Side-chain substitutions in a nanobody designed against Halanaerobium CheW

The starting design was a 118-residue nanobody (VHH) that could not be placed with confidence anywhere on its target, the chemotaxis protein CheW from Halanaerobium. All structures and outcomes described here were computed predictions, and none was tested by experiment.

Target sequence: MATTQERLDLDDAKNQNGKKHGQTQYIVFNIGEEEYGIEIEYTREIIKSAQITNVPNTDEHVVGVINLRGIIVPVVDLHSRFEIDQDSGSFDEDEQRTITVEVNNMLLGIQVDHIEGIVWLEEDSITPAPDVESNLRQDYLRGVCARDEDHLLILLDLEKTLFTQ

Starting design: EVQLVESGGGLVQPGGSLTLSCAASGFTRSPYEMAWYRQAPGKKRELVAGILSDGRTGYMDSVKGRFTISRDNAKNSVYLQMNSLRAEDTAVYYCAAIFFSPYLELYWGQGTLVTVSS

Backbone model:
């Protein structure tokens, strides 16, 4: 259990693009107490305890880099961007994961507090870019989905979240 | 305006060598990472080598020991020394500059063609 890196292959044997019959597959994760999702088609692997190397003179948005089989992959942390206190989470540090994604021909890591799982969502159940109560910018949102009566899942536009100022 | 201009591509025999250069201009600060990517026809663009601002380097497995990336921070330039070239190294090679804080900024060059005749 105490490895520095644990890999999960998300979609090698299943639908390659995470779509079937009016549904889209999402990976669901936490940053702080909030639940977020991204389309599985952007994801490549989940690493349990990435060995992140700090880079001098970076701010708190940039965690550093990891070495994935010889490839230097930058890792970002979204707490400050989402105005979430890094101390506010209810998850243990050993639940922390890095999700590697491919966006704009670039491989990146996103450090998250916890992975809830992978879900299929009906496209009709997604409310596009609504007025969300929070400090989260509207252009970071793909939409929202109610998971159950008490939980809102925030679906991210990954490219705009990572690259928009 | 940030611009990246690659040079040094060309036709080379298997086992031969080339040095690629990437000249950068318009930077107001040093990039966090500079990298070489390549794209063969019909293939996805792939990261070949990267070099961080502190000098650490990374390479894809198939080029380790054959390719060496280096940078001159004073000139905002990056180089790729390619030795023992093989037919599978044939591709358009792109220079990239990556900035952090607070958002990622990624800049690409126009590409330079490397052809290794089989």
């Amino acid at each position: 259990m105490a490895t520095t890196q644990e890999r999960l292959d998300l979609d090698d044997a299943k639908n390659q693009n995470g779509k079937k019959h009016g549904q889209t597959q999402y990976i669901v994760f936490n940053i702080g107490e909030e639940e977020y999702g991204i389309e599985i088609e952007y994801t490549r692997e989940i690493i349990k305890s990435a060995q992140i190397t700090n880079v001098p003179n970076t701010d708190e948005h940039v965690v550093g880099v990891i070495n994935l089989r010889g490839i230097i992959v930058p890792v970002v942390d979204l707490h400050s961007r989402f105005e979430i206190d890094q101390d506010s989470g209810s998850f243990d540090e050993d639940e922390q994961r890095t999700i590697t994604v491919e966006v704009n021909n670039m491989l990146l890591g996103i450090q998250v507090d916890h992975i809830e799982g992978i879900v299929w969502l009906e496209e009709d159940s997604i409310t596009p870019a609504p007025d969300v109560e929070s400090n989260l910018r509207q252009d970071y949102l793909r939409g929202v989905c109610a998971r159950d009566e008490d939980h809102l899942l925030i679906l991210l536009d990954l490219e705009k979240t990572l690259f928009t100022q | 305006e940030v611009q990246l201009v690659e040079s040094g591509g060309g036709l080379v025999q298997p086992g031969g060598s080339l040095t690629l250069s990437c000249a950068a201009s318009g930077f107001t600060r040093s990039p966090y990472e500079m990298a070489w990517y390549r794209q063969a026809p019909g293939k996805k663009r792939e990261l070949v080598a990267g070099i961080l601002s502190d000098g650490r380097t990374g390479y894809m497995d198939s080029v380790k020991g054959r390719f060496t990336i280096s940078r001159d921070n004073a000139k905002n330039s990056v180089y790729l020394q390619m030795n023992s070239l093989r037919a599978e190294d044939t591709a358009v090679y792109y220079c990239a500059a990556i900035f952090f804080s607070p958002y990622l900024e990624l800049y690409w060059g126009q590409g330079t063609l490397v052809t290794v005749s089989s």

Residues were numbered sequentially along each chain, without an antibody numbering scheme. All substitutions were in the nanobody, and each variant was made from and compared with its parent, the best design at that point.

1. G50→W + Y103→S, in the binding loops CDR2 and CDR3 respectively, reduced predicted binding. The pair added a bulky indole to one loop and removed an aromatic ring from the other. Neither parent nor variant had a reliable placement, so contacts could not explain the loss.

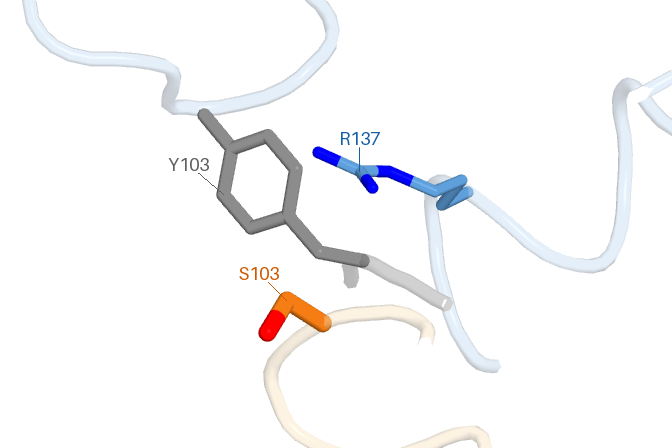
Y103→S near target R137, with the parent laid onto the variant's pose, the old side chain in gray, the new in orange and target residues in blue. Each close-up shows one of several predicted models, with close polar atoms joined by dashes; the text follows the consensus of the predictions, so the two can differ.

2. With R56→Y + G58→L, both in CDR2, predicted affinity was lower. The loop gave up a positive charge and a flexible glycine for two sizeable, less polar side chains. Its position on the target remained uncertain, and the two effects could not be separated.

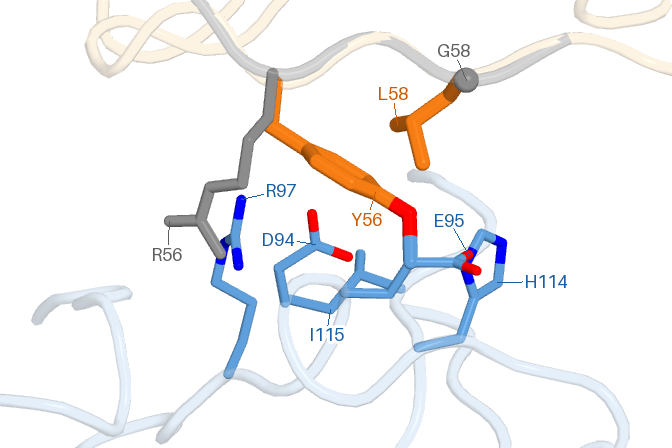
R56→Y + G58→L with target D94, E95, R97, H114 and I115, the parent overlaid on the variant's pose.

3. L52→H + Y103→Q was predicted to impair binding. Polar side chains replaced a leucine in CDR2 and an aromatic residue in CDR3. Loss of nonpolar surface was a possible cause, but there was no dependable binding geometry against which to check it.

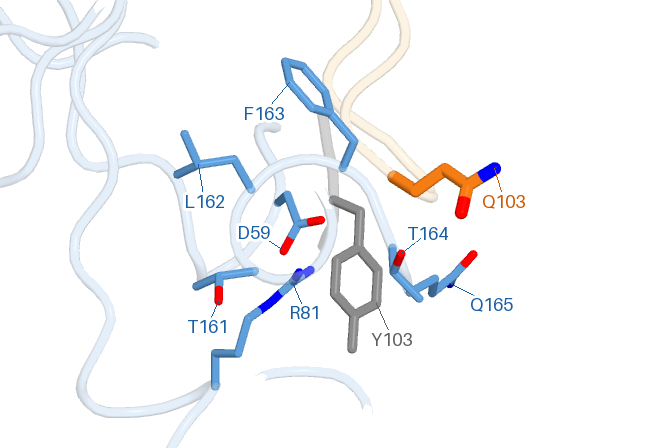
Y103→Q with target D59, R81 and T161 through Q165.

4. E33→M + P102→S was computed to be unfavorable. The first substitution removed a negative charge from CDR1, and the second lifted proline's restraint on the CDR3 backbone. The complex was again too poorly defined to show which mattered.

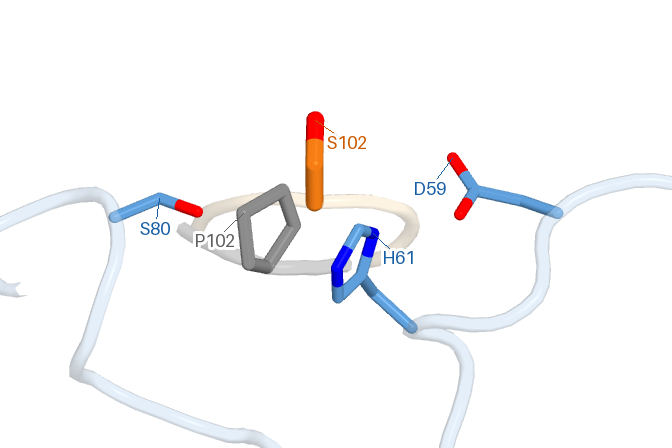
P102→S with target D59, H61 and S80, the parent superimposed on the variant's pose.

5. R56→K + F100→L left predicted binding essentially unchanged. Both were conservative exchanges, keeping a positive charge in CDR2 and a hydrophobic side chain in CDR3. Tolerance in a nanobody with no settled placement said little about either position, and the starting design remained the parent.

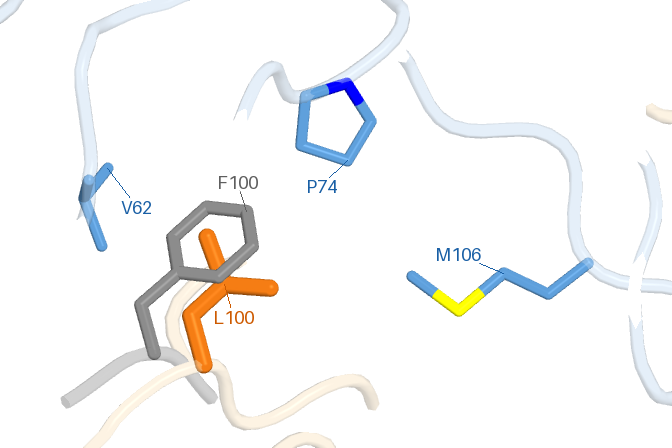
F100→L with target V62, P74 and M106.

6. S53→R + L104→I improved predicted binding, and both substitutions were carried forward. The nanobody now took up a defined position. In CDR3, I104 lay against a hydrophobic patch formed by target M106, L108, L162 and F163, and its backbone hydrogen-bonded to that of L162. In CDR2, R53 only grazed target N57, T58 and D59. The β-branched isoleucine may have favored the extended conformation suited to backbone pairing, while arginine may have complemented the acidic D59. Neither was tested alone, so the gain belonged to the pair.

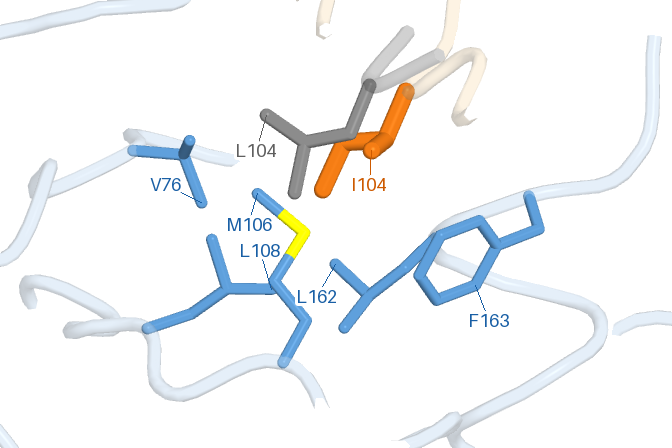
L104→I with target V76, M106, L108, L162 and F163.

7. Predicted affinity was higher with Y32→N + S101→R, and this variant became the parent. In CDR1, Y32 had rested on target V62 and P74, whereas N32 made no persistent contact. In CDR3, S101 had touched target D59, and the longer R101 reached both T58 and D59. Nanobody F100 exchanged target V76 and M106 for V65, and nanobody P102 lost its backbone hydrogen bond to target R81. A positive charge beside D59 may have outweighed these losses, although removing the tyrosine could also have helped.

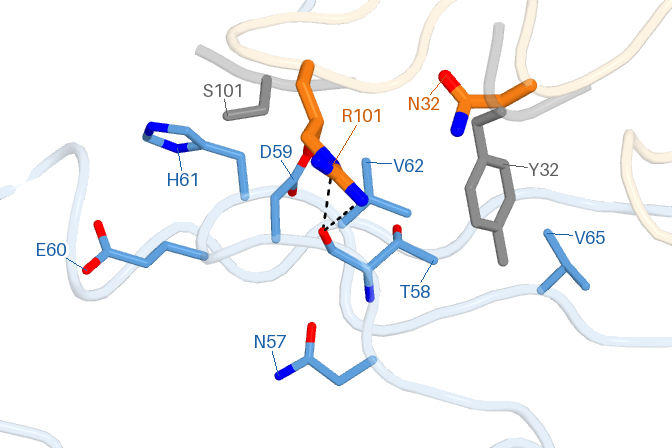
Y32→N + S101→R with target N57 through V62 and V65.

8. G58→A sharply reduced predicted binding. In the parent, this CDR2 glycine had lightly brushed target G70 and I72; with one added methyl group, the nanobody could no longer be placed reliably. The site probably either lacked room for a side chain or required a backbone conformation that glycine adopts most easily. Both readings fitted the loss in variant 2, which included leucine here.

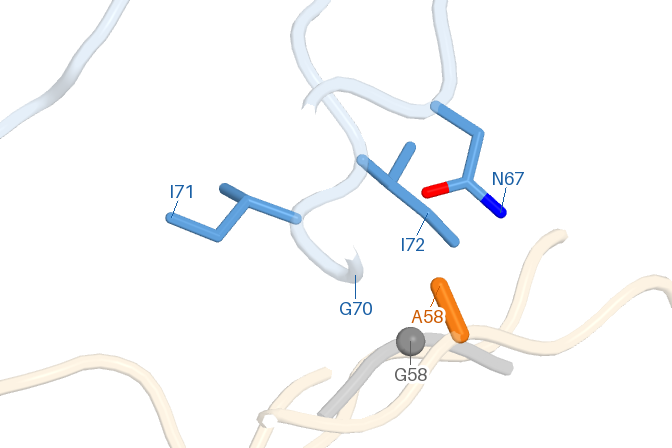
G58→A with target N67, G70, I71 and I72.

9. L52→Q was computed to be strongly unfavorable. The CDR2 leucine had sat against target V65 and I72, and the glutamine variant had no well-defined binding mode. Burying an amide costs hydrogen bonds to water that aliphatic neighbors cannot replace. The position therefore appeared to need a nonpolar side chain, in keeping with the result for the histidine-containing variant 3.

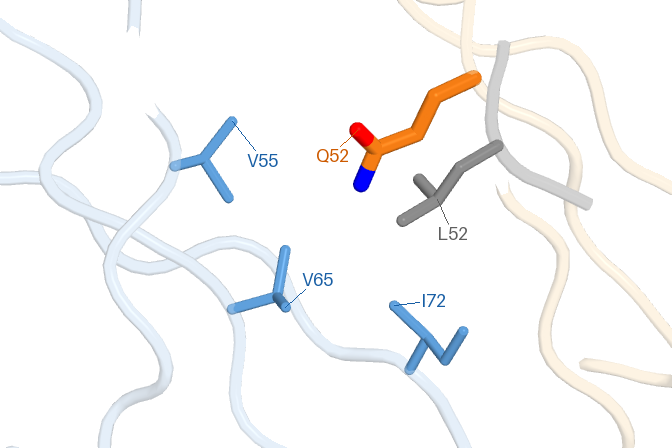
L52→Q with target V55, V65 and I72.

10. E33→I + R56→I lowered predicted affinity. Position 33 stayed in marginal contact with target I72 and P74. R56 had skimmed target V55, V65 and I72, whereas the shorter I56 reached only I72. In CDR3, P102 regained its backbone hydrogen bond to target R81 and Y103 met target Y140, but F100 lost target V65. Two charged residues had thus become hydrophobic without packing closely, which may have been a poor trade. The parent was retained.

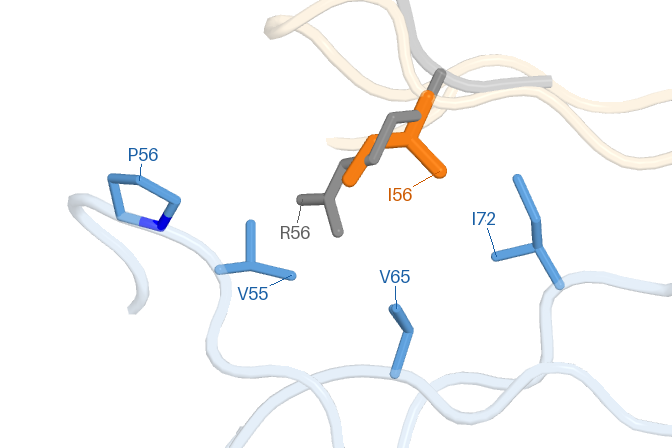
R56→I with target V55, P56, V65 and I72.

11. N32→F was predicted to improve binding greatly and was carried forward. Where asparagine had found no steady partner, the phenyl ring nestled among target V55, T58, V62, V65 and P74. Nanobody R56 gained a hydrogen bond to target T53, and nanobody P102 gained contact with target H61 and a backbone hydrogen bond to R81, although F100 in the same loop parted from target V65. This single substitution most likely worked by covering a largely nonpolar patch. The earlier tyrosine had reached only part of it, perhaps because its hydroxyl was harder to bury, but the two rings were never compared in the same background.

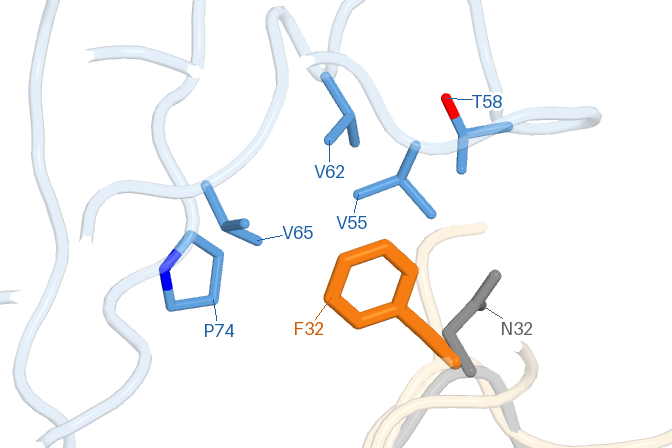
N32→F with target V55, T58, V62, V65 and P74.

12. After G50→N + T57→R in CDR2, predicted binding was about the same, and neither substitution was kept. G50 had just reached target I72, and N50 formed a hydrogen bond to its backbone; position 57 touched I72 only lightly before and after. Nanobody F100 gained target M106, but nanobody F32 and L52 both lost target V65, and nanobody Y103 lost target T161. The new interactions seemed to be offset by lost packing.

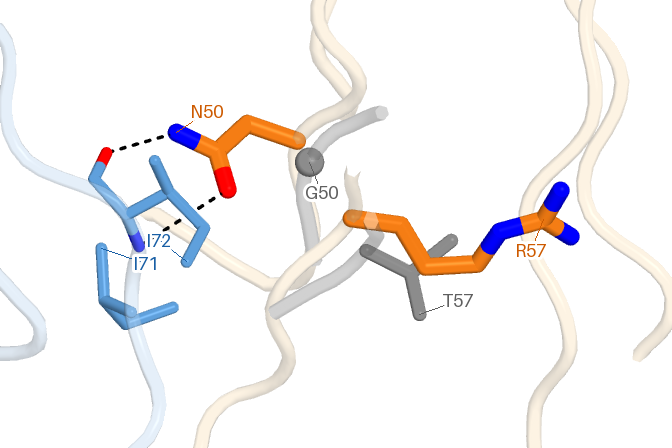
G50→N + T57→R with target I71 and I72.

13. I98→Y + P102→H, both in CDR3, gave a much lower predicted affinity. Y98 lay against target M106, as isoleucine had. H102 kept the backbone hydrogen bond to target R81 but lacked proline's contact with target H61. Within the same loop, F100 gained target M106 and Y103 lost target T161. These modest shifts did not readily explain so large a drop. Proline may have held the loop in shape, consistent with variant 4, but the bulkier Y98 could equally have been responsible.

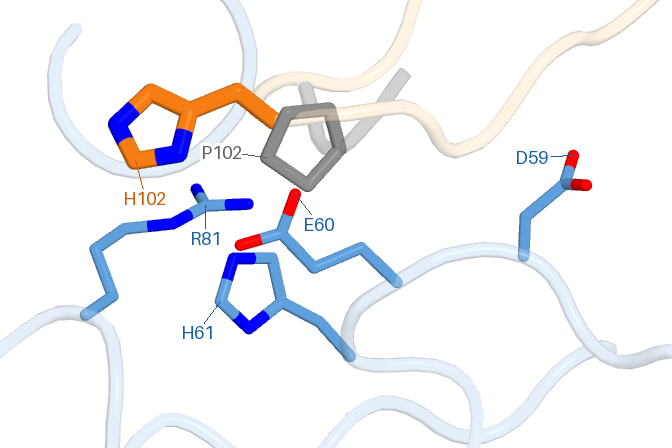
P102→H with target D59, E60, H61 and R81.

14. E33→I + F100→L was predicted to impair binding severely. I33 pressed against target P74, where glutamate had only brushed I72 and P74. F100 had spanned target V62, P74 and V76, whereas L100 met V63 and P74. Nanobody F32 also lost target V62 and P74, and nanobody R56 lost its hydrogen bond to target T53. The two phenylalanines may have supported each other on a shared surface, which would explain why leucine seemed tolerated in variant 5, before F32 was present. However, E33→I also appeared in the unfavorable variant 10 and could have contributed.

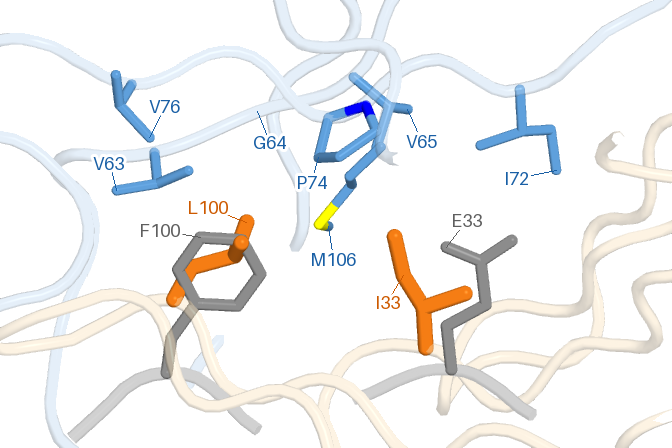
E33→I + F100→L with target V63, G64, V65, I72, P74, V76 and M106.

15. With G58→R + Y103→M, predicted binding was greatly reduced, and the complex lost its defined arrangement. Y103 had lain against target R81, Y140, T161, F163 and T164, with hydrogen bonds to R137 and Y140; methionine offered neither its ring nor its hydroxyl. Arginine introduced a long side chain where glycine had skirted target G70 and I72. Since alanine at position 58 had been enough to cause a large loss, the cost of Y103→M itself remained unknown.

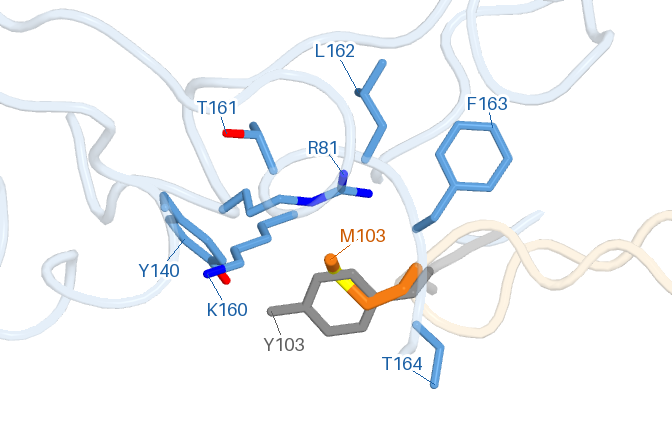
Y103→M with target R81, Y140 and K160 through T164.

The best design overall was variant 11, which differed from the start by Y32→F + S53→R + S101→R + L104→I. Its predicted binding was greatly improved over that of the starting design, and its interface was modelled with confidence.

Final design: EVQLVESGGGLVQPGGSLTLSCAASGFTRSPFEMAWYRQAPGKKRELVAGILRDGRTGYMDSVKGRFTISRDNAKNSVYLQMNSLRAEDTAVYYCAAIFFRPYIELYWGQGTLVTVSS

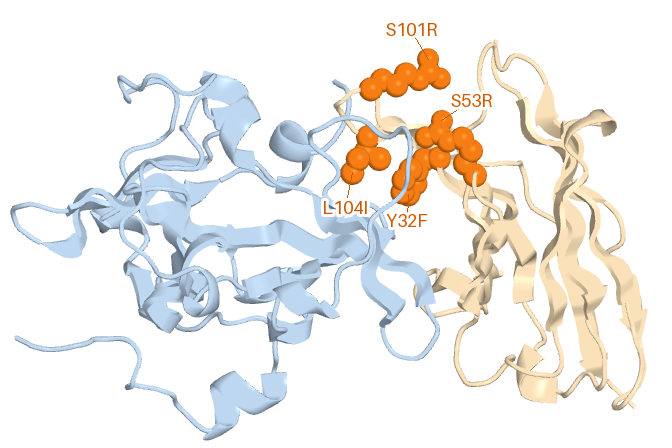
The whole final complex, with the target in pale blue, the nanobody in pale orange and the side chains that differ from the start as orange spheres.

The predictions favored a binder that covered two largely hydrophobic areas of CheW. The first, around target V55, V62, V65, I72, P74 and V76, took phenyl rings at nanobody positions 32 and 100 and a leucine at 52. The second, around target M106, L108, L162 and F163, took isoleucines at nanobody positions 98 and 104, the latter also pairing its backbone with target L162 and T164. Next to I104, the nanobody's P102 met target H61 and R81, and its Y103 combined aromatic packing with hydrogen bonds to target R137 and Y140.

Polar and framework contacts completed the modelled interface. Nanobody R53 hydrogen-bonded to the backbone of target N57, nanobody R56 to target T53 and the N54 backbone, and the backbone of nanobody Y59 to that of target G70. In the framework, which was never varied, L47 rested on target I71, and K44 formed a salt bridge with target E102 despite the like charge of target R44 nearby.

The clearest predicted preferences, each isolated by a single substitution, were for phenylalanine at 32, nonpolar leucine at 52 and glycine at 58. Paired substitutions gave weaker support for R53, R101 and I104, and for leaving E33, I98, F100, P102 and Y103 in place. Above all, the predictions argued against polar side chains facing the hydrophobic patch around target V65, and against added bulk at nanobody position 58.